Substitutions in a nanobody directed at a DUF1488 protein

The target was a DUF1488 domain-containing protein from the Rhizobium/Agrobacterium group of bacteria. The site addressed by the binder, a nanobody, combined a largely hydrophobic helical surface with a neighboring loop. All structures and outcomes described here were computed, not measured.

Target sequence: MALSFPNSSRSYDETHSRIRFLGYDGMFEVRFYVPAEVLTAGLSHWTASESDYLASFDALRSKILDAAKSAYKSRPNRSITLALEHFK

Starting nanobody: QVQLVESGGGLVQAGASLRLSCAASGSIDTGLLYAMGWYRQAPGKQRELVAAISSGSGSTNYADSVKGRFTISRDRAKNMVYLQMNSLKPEDTAVYYCNFRQFLLDRSTQSWGQGTQVTVSS

Folding the sequences together gives this model.
Amino acid sequence: MALSFPNSSRSYDETHSRIRFLGYDGMFEVRFYVPAEVLTAGLSHWTASESDYLASFDALRSKILDAAKSAYKSRPNRSITLALEHFK
Amino acid sequence: QVQLVESGGGLVQAGASLRLSCAASGSIDTGLLYAMGWYRQAPGKQRELVAAISSGSGSTNYADSVKGRFTISRDRAKNMVYLQMNSLKPEDTAVYYCNFRQFLLDRSTQSWGQGTQVTVSS
Repeated sequence: MALSFPNSSRSYDETHSRIRFLGYDGMFEVRFYVPAEVLTAGLSHWTASESDYLASFDALRSKILDAAKSAYKSRPNRSITLALEHFK
Repeated sequence: QVQLVESGGGLVQAGASLRLSCAASGSIDTGLLYAMGWYRQAPGKQRELVAAISSGSGSTNYADSVKGRFTISRDRAKNMVYLQMNSLKPEDTAVYYCNFRQFLLDRSTQSWGQGTQVTVSS
């Protein structure tokens, strides 16, 4: 039972200010979200552009995917929003 | 390690302008999101964000109290950040600190300058 990330696709959802990416548990698609404020370490007064958020995701991808695997293992769900506690 | 050196503070009268400069040196991981900017601290108050500019796109963030009066800008080639302060008011009196911040999800790392005094007399 291993969550996998077969490609590096991700997208920014401006309406909800979050990045979406997909993982797979076998055939099952699992949706993951990283809120923009997580990419700025929870500093709510801090904003950046979509391109800045996507670049930050790409630079920190391995840490984000590790957190996604841990979050899924501890509380399996088809949709998971990562928060700061998932990176501690 | 990033070192920051400020300049440009001083004593001015209300309504005047000042321009602060901050030079950054040392190792900057340009692959990670970072921001440079200015915080200020008046006696007896907490240090507050004044203005910041992000790596990459150059997105800016301003405190409400300075919008329309202060402008942050950068010179990427020189690793310099500038704060143009117009229409200064006595309530702008504070020590202004240059700040470098890099975002690492669970935390941010920060570097601070030594601070430069800005005093605005009425």

In the starting model, all three of the nanobody's binding loops, or CDRs, reached the target. In CDR1, Leu32, Leu33 and Ala35 rested against target Leu60, Asp52 and Trp46, respectively. In CDR2, Ser54, Ser57, Ser59 and Asn61 formed hydrogen bonds with a target stretch containing Thr47, Ser49 and Asp52. In CDR3, Arg101 met target Leu43, Phe103 lay against target Thr40 and Trp46, and Leu105 and Asp106 covered the hydrophobic surface around target Phe87. This design was the first lead, and each variant was built from the current lead and compared with it.

The first variant carried leucine in place of Ser57, a CDR2 residue that hydrogen-bonded to target Ser49 and Asp52 and also reached Asp52 through its backbone. Predicted binding went sharply down, and the starting design was kept. The variant could not be placed reliably on the target. Leucine has no hydroxyl, so the likely cost was lost hydrogen bonding, along with a greasy group set beside a charged carboxylate.

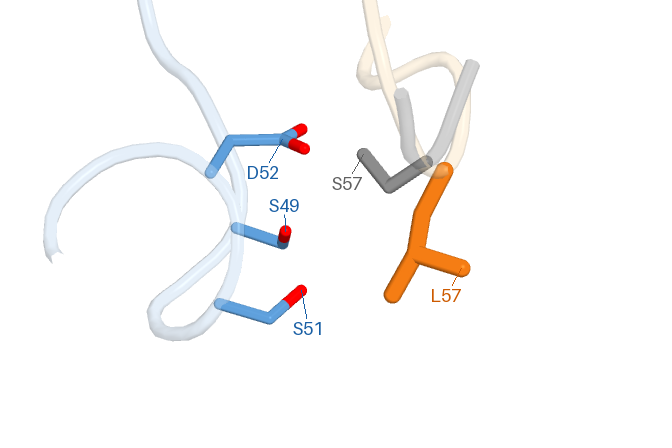
Leucine in place of Ser57 near target Ser49, Ser51 and Asp52, with the old side chain gray, the new one orange and target residues blue. Here and below, any dashes link polar atoms that lie close in one sampled model; only those that persist from model to model count as bonds in the text.

Next came phenylalanine in place of Gly56, a CDR2 residue that only grazed target Asp52. Judged against the current lead, it conferred improved predicted binding and was carried forward. The new ring lay against target Asp52 and Ala55, although binder Ser59 lost its hydrogen bond to the backbone of target Ser49. Covering helical surface that glycine had left open probably outweighed that loss.

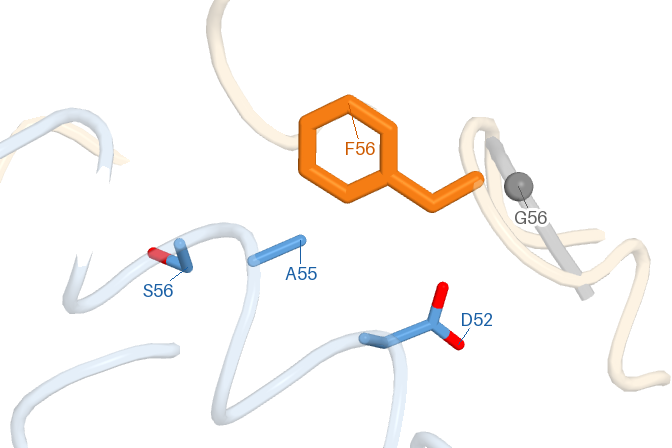
Phenylalanine in place of Gly56, with target Asp52, Ala55 and Ser56.

A CDR3 variant combined tryptophan in place of Arg101, leucine in place of Phe103 and asparagine in place of Leu105. On the target, the arginine had touched Leu43, the phenylalanine Thr40 and Trp46, and the leucine a patch formed by Val38, Leu39, Leu60, Lys63, Ile64 and Phe87. In predicted binding, this variant was severely impaired, and no dependable complex emerged. A polar asparagine would suit that oily patch poorly, but its effect could not be separated from those of the other substitutions.

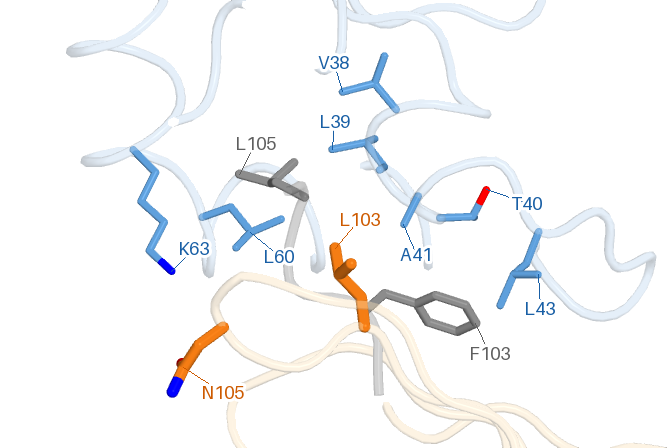
Leucine in place of Phe103 and asparagine in place of Leu105, with target residues including Leu39, Thr40, Leu60 and Lys63.

In CDR1, serine was tried in place of Gly31, which lightly brushed target Ala59. Once this substitution was made, the modelled interaction was badly undermined, leaving no trustworthy arrangement to inspect. A hydroxyl may have been unwelcome beside the alanine's methyl group, though so faint an original contact hardly explained so large a loss.

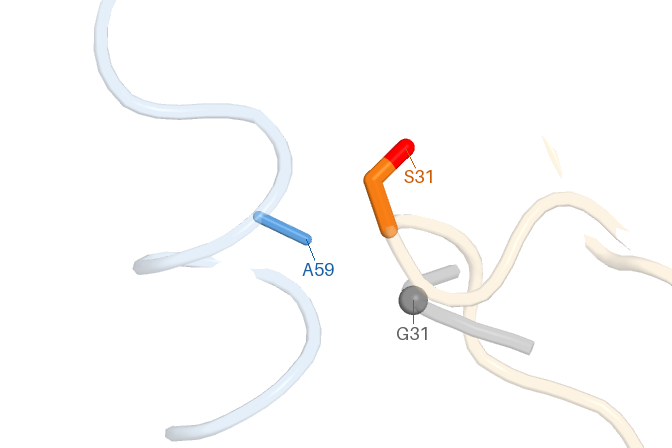
Serine in place of Gly31, with target Ala59.

Another variant had phenylalanine in place of Leu32 and proline in place of Ala35 in CDR1, plus threonine in place of Arg107 in CDR3. The leucine had rested on target Leu60 and the alanine on target Trp46, while the arginine just reached target Ala41. Computed binding fell far below that of the current lead. The nanobody shifted: Phe32 met target Ala41, and neither Pro35 nor Thr107 held a consistent contact. CDR1 gained backbone hydrogen bonds to target Ser56 and Leu39, but CDR2 lost contacts with target Thr47, Ser49 and Asp52. The larger ring or the rigid proline may have forced this unfavorable trade.

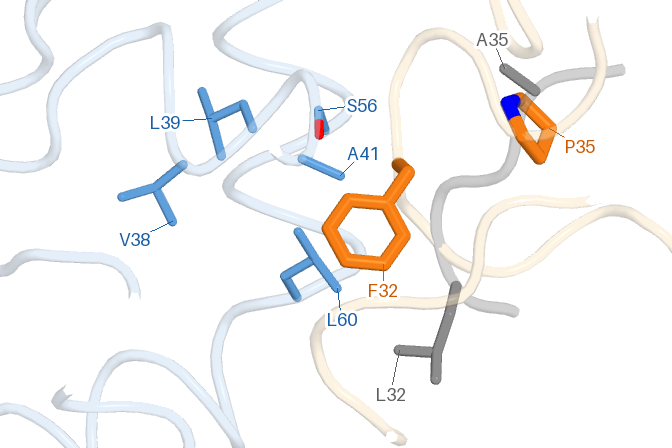
Phenylalanine in place of Leu32 and proline in place of Ala35, with the old binder laid onto the new pose near target Leu39, Ala41, Ser56 and Leu60.

Isoleucine was then placed alone in place of Ala35, the CDR1 residue touching target Trp46. Relative to the current lead, it conferred no clear change in predicted binding and was not kept. Ile35 leaned on target Thr47 and binder Phe56 picked up target Ser56, while binder Phe103 lost contact with target Trp46. The added bulk seemed to redistribute the packing without improving it.

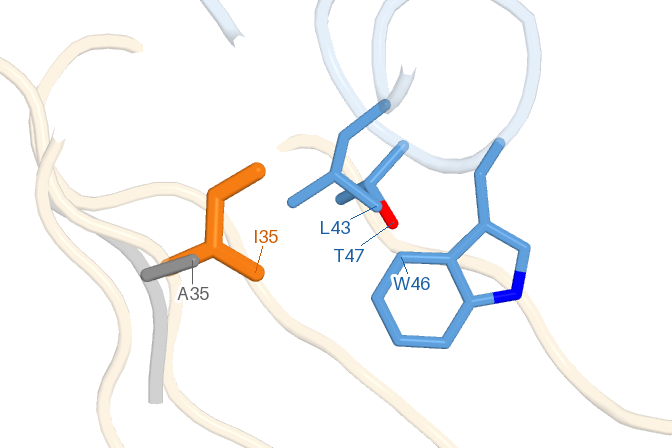
Isoleucine in place of Ala35, with target Leu43, Trp46 and Thr47.

The next substitution was serine in place of Arg107, which sat in CDR3 at the very edge of contact with target Ala41. In expected binding, the variant was essentially unchanged, and the lead kept its arginine. Serine made the same marginal contact, suggesting that neither length nor positive charge contributed much here.

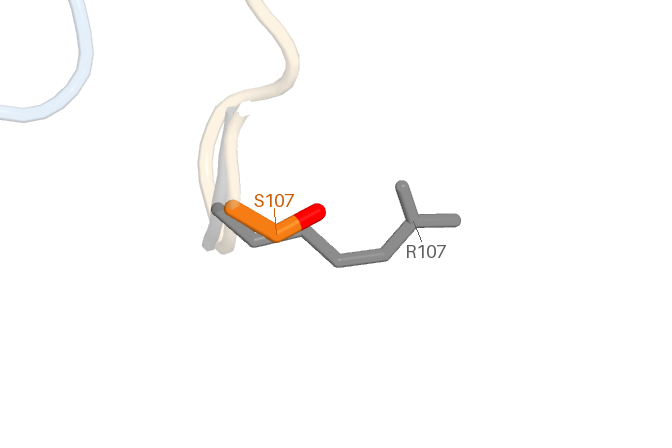
Serine in place of Arg107, with no target residue near enough to be drawn.

Isoleucine was tested in place of Leu105, the CDR3 residue seated in the target's hydrophobic patch. With this substitution, the predicted interaction was preserved at about the same level, and the lead stayed as it was. Ile105 retained target Leu39, Leu60, Ile64 and Phe87 but not Val38 or Lys63. Binder Asn61 and Asp106 also lost their packing against target Thr47 and Phe87, respectively. The patch apparently accepted a different shape when size and hydrophobicity were conserved.

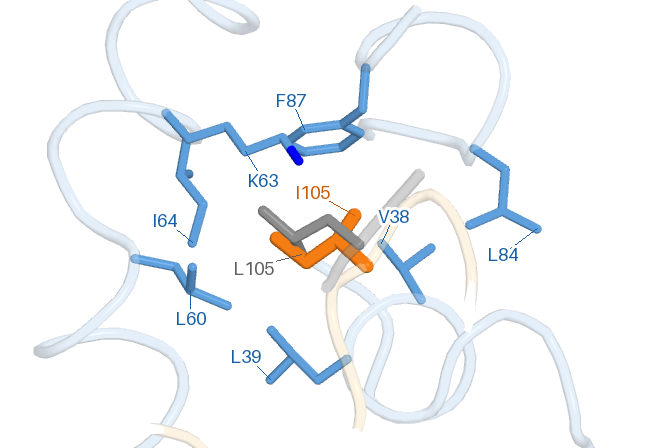
Isoleucine in place of Leu105, with target residues including Leu39, Leu60, Ile64 and Phe87.

Farther along CDR3, tyrosine went in place of Ser108, which skimmed target Ala41 and Leu43. Predicted binding went down against the current lead. Despite its size, Tyr108 made only a glancing contact with target Ala41. The ring seemed to find no useful surface, although the contacts did not fully account for the decline.

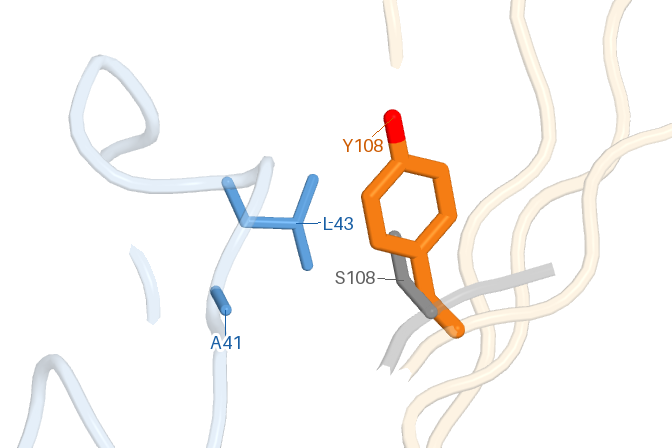
Tyrosine in place of Ser108, with target Ala41 and Leu43.

One variant spanned all three loops, with glycine in place of Ala35, threonine in place of Ser57 and valine in place of Leu105. On the target, the alanine had touched Trp46, the serine had hydrogen-bonded to Ser49 and Asp52, and the leucine had occupied the hydrophobic patch. Compared with the current lead, the combination conferred greatly diminished predicted binding, and its position on the target was uncertain. Glycine and valine offer less packing surface, and threonine's extra methyl might crowd the hydrogen bonds, so any of them could have contributed.

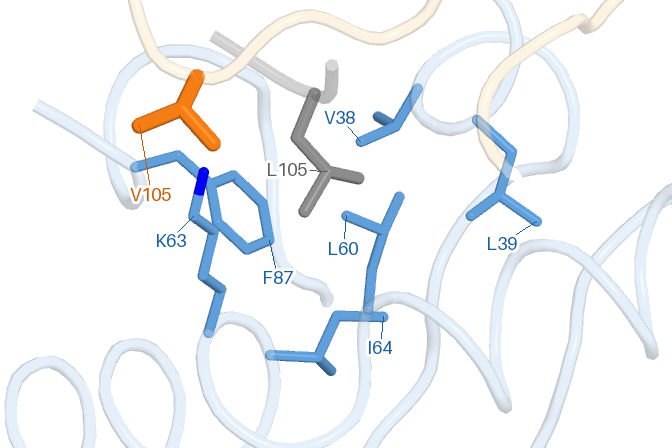
Valine in place of Leu105, with the variant laid onto the earlier design's pose near target Leu39, Leu60, Ile64 and Phe87.

Tyrosine was next put in place of Asp106, a CDR3 residue lying against target Phe87. In modelled binding, this variant was about level with the current lead and was not adopted. Tyr106 touched target Val38, Leu84 and Phe87, and its backbone hydrogen-bonded to that of Val38. Elsewhere, binder Phe56 gained target Ser56, while binder Asn61 lost its packing on target Thr47. An aromatic ring suits such nonpolar neighbors, yet the richer contacts brought no evident benefit.

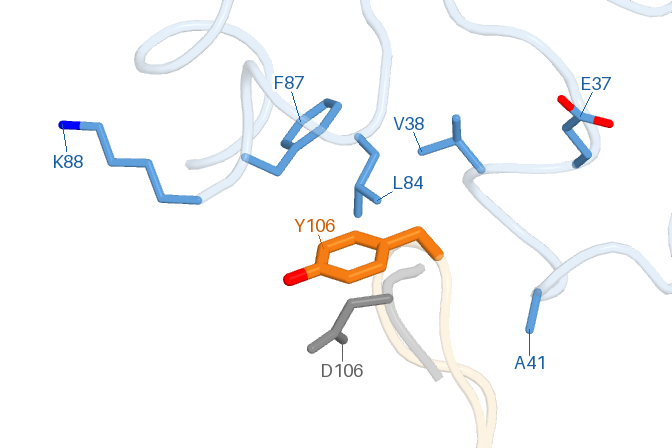
Tyrosine in place of Asp106, with the old binder laid onto the new pose near target Val38, Leu84 and Phe87.

Back in CDR2, leucine was tried in place of Phe56, whose ring covered target Asp52 and Ala55. After this substitution, the computed interaction was severely weakened. Leu56 touched the same residues, though binder Leu33 lost contact with target Ser56. Such similar contacts left the size of the drop unexplained, but a broad, flat ring may have fitted the helix better than a branched chain.

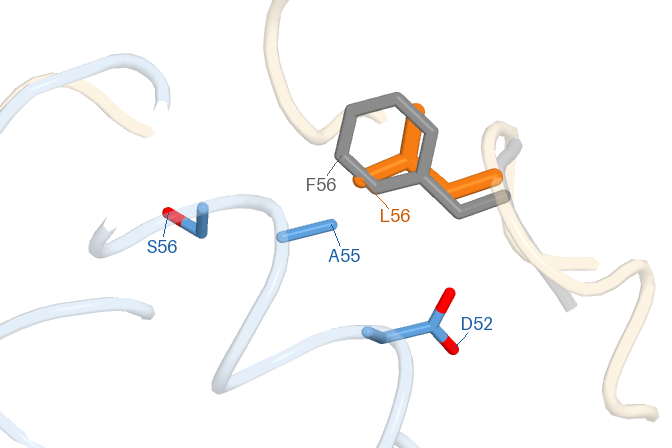
Leucine in place of Phe56, with target Asp52, Ala55 and Ser56.

The following variant joined valine in place of Gly31 in CDR1 with tryptophan in place of Ala52 and asparagine in place of Ser54 in CDR2. The glycine and alanine had scarcely reached target Ala59 and Trp46, respectively, and the serine had hydrogen-bonded to target Asp52. Predicted binding went up, and all three substitutions joined Phe56 in the current lead.

Val31 now rested on target Ala59, showing that this position could hold a side chain, at least a nonpolar one in this setting. Trp52 lay against target Trp46 and hydrogen-bonded to the backbone of target Thr47. Asn54 bonded to that same backbone and to target Trp46, and touched target Ala48. Binder Ser59 gained a hydrogen bond to target Asp52, binder Asn61 exchanged packing for a hydrogen bond at target Thr47, and binder Arg101 reached target Trp46. A closer fit around the target loop plausibly helped, but no single substitution could be credited.

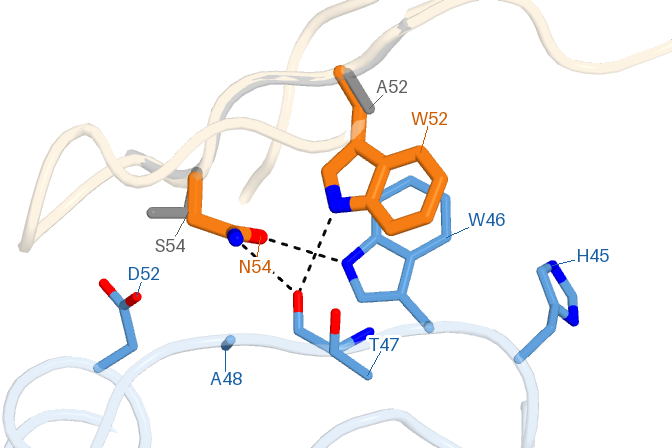
Asparagine in place of Ser54 and tryptophan in place of Ala52, with target residues including Trp46, Thr47, Ala48 and Asp52.

On this background, leucine was again put in place of Phe56, which now made a backbone hydrogen bond to target Asp52 besides covering Asp52 and Ala55. Against the current lead, it conferred much weaker predicted binding. Leu56 retained only target Ala55. Binder Val31 came away from target Ala59, and binder Asn54 and Asn61 lost hydrogen bonds to target Trp46 and the Thr47 backbone, respectively. These scattered losses suggested that the ring helped to seat other parts of the interface.

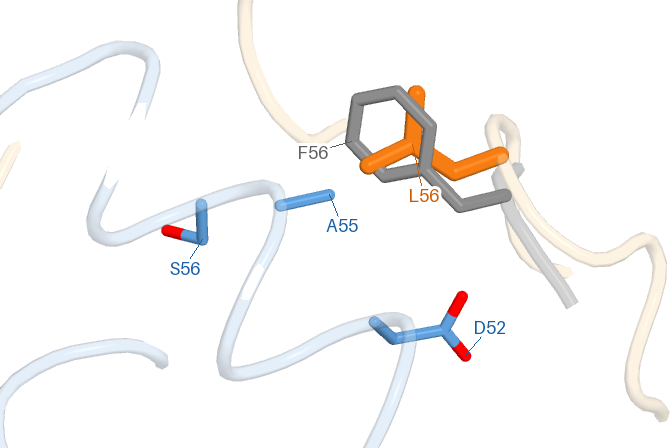
Leucine in place of Phe56, beside target Asp52, Ala55 and Ser56.

Alanine was also tested in place of Phe56, at the same contact with target Asp52 and Ala55. In expected binding, the variant was heavily impaired, and the modelling settled on no credible complex. A methyl group presumably covered too little of the helix to stand in for the ring.

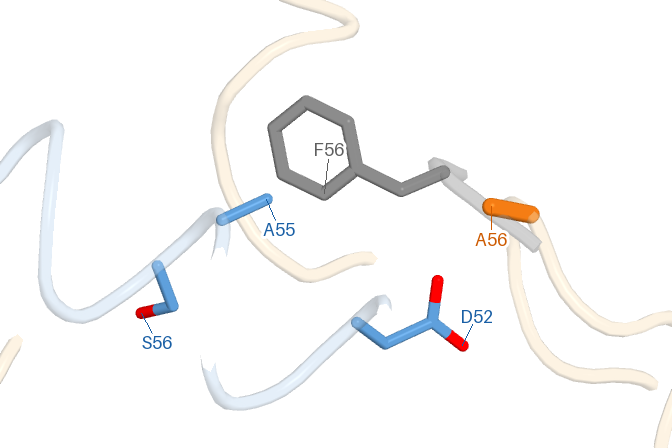
Alanine in place of Phe56, with target Asp52, Ala55 and Ser56.

Valine then went in place of Asn54, the CDR2 residue that hydrogen-bonded to target Trp46 and the Thr47 backbone and touched Ala48. Once it was introduced, the predicted interaction was strongly undermined. Val54 made none of those contacts and merely leaned on target Asp52. Serine and asparagine had both found hydrogen-bond partners from here, so valine's lack of a polar group was the likely problem.

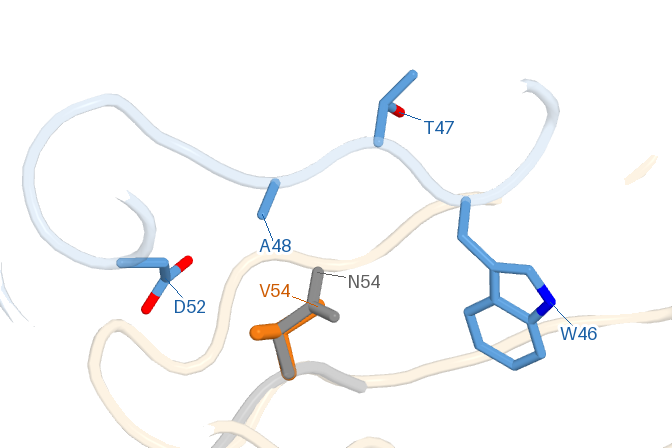
Valine in place of Asn54, with target Trp46, Thr47, Ala48 and Asp52.

In CDR3, glutamate was tried in place of Leu104, which had no persistent contact with the target. Computed binding rose, and the variant became the current lead. Glu104 only brushed target Leu60 and Lys63. Binder Phe103 gained target Ala41, binder Arg107 came near the similarly charged target Lys63, and binder Asn61 lost its hydrogen bond to the backbone of target Thr47. The carboxylate may have attracted the lysine and eased its repulsion of the arginine, though such light contact made this tentative.

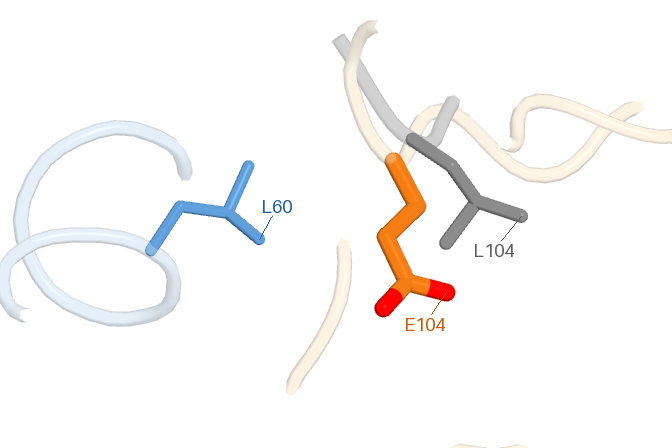
Glutamate in place of Leu104, with target Leu60.

That variant was the best design overall, carrying Val31, Trp52, Asn54, Phe56 and Glu104. It was predicted to bind far better than the starting nanobody, and its interface was modelled with confidence.

Final nanobody: QVQLVESGGGLVQAGASLRLSCAASGSIDTVLLYAMGWYRQAPGKQRELVAWINSFSGSTNYADSVKGRFTISRDRAKNMVYLQMNSLKPEDTAVYYCNFRQFELDRSTQSWGQGTQVTVSS

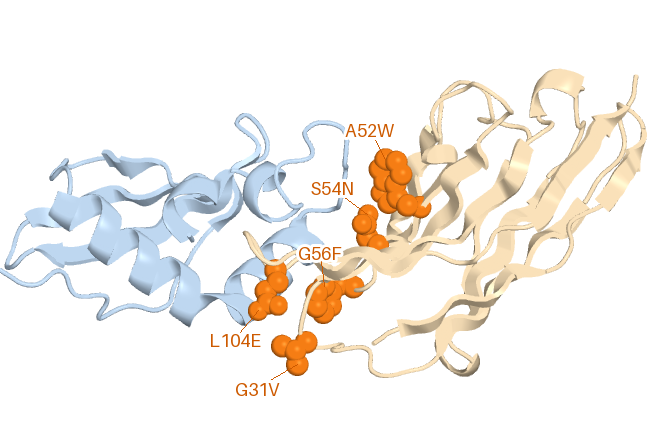
The whole final complex, with the target pale blue, the binder pale orange and the side chains that differ from the start as orange spheres.

Taken together, the predictions favored a binder whose CDR2 combined aromatic packing with hydrogen bonding. That meant phenylalanine at position 56 against target Asp52 and Ala55, serine at 57 for target Ser49 and Asp52, and a polar side chain at 54. Asn54 and Trp52 around target Trp46 and Thr47 were favored as a set with Val31 on target Ala59. In CDR3, leucine or isoleucine at 105 suited the hydrophobic patch around target Leu60 and Phe87, and glutamate was preferred to leucine at 104, near target Lys63. The single substitutions at binder positions 35, 106 and 107 offered no advantage. The predictions argued against leucine or alanine at 56, valine at 54, leucine at 57, serine at 31 and tyrosine at 108, and against the combinations that replaced several established packing residues at once.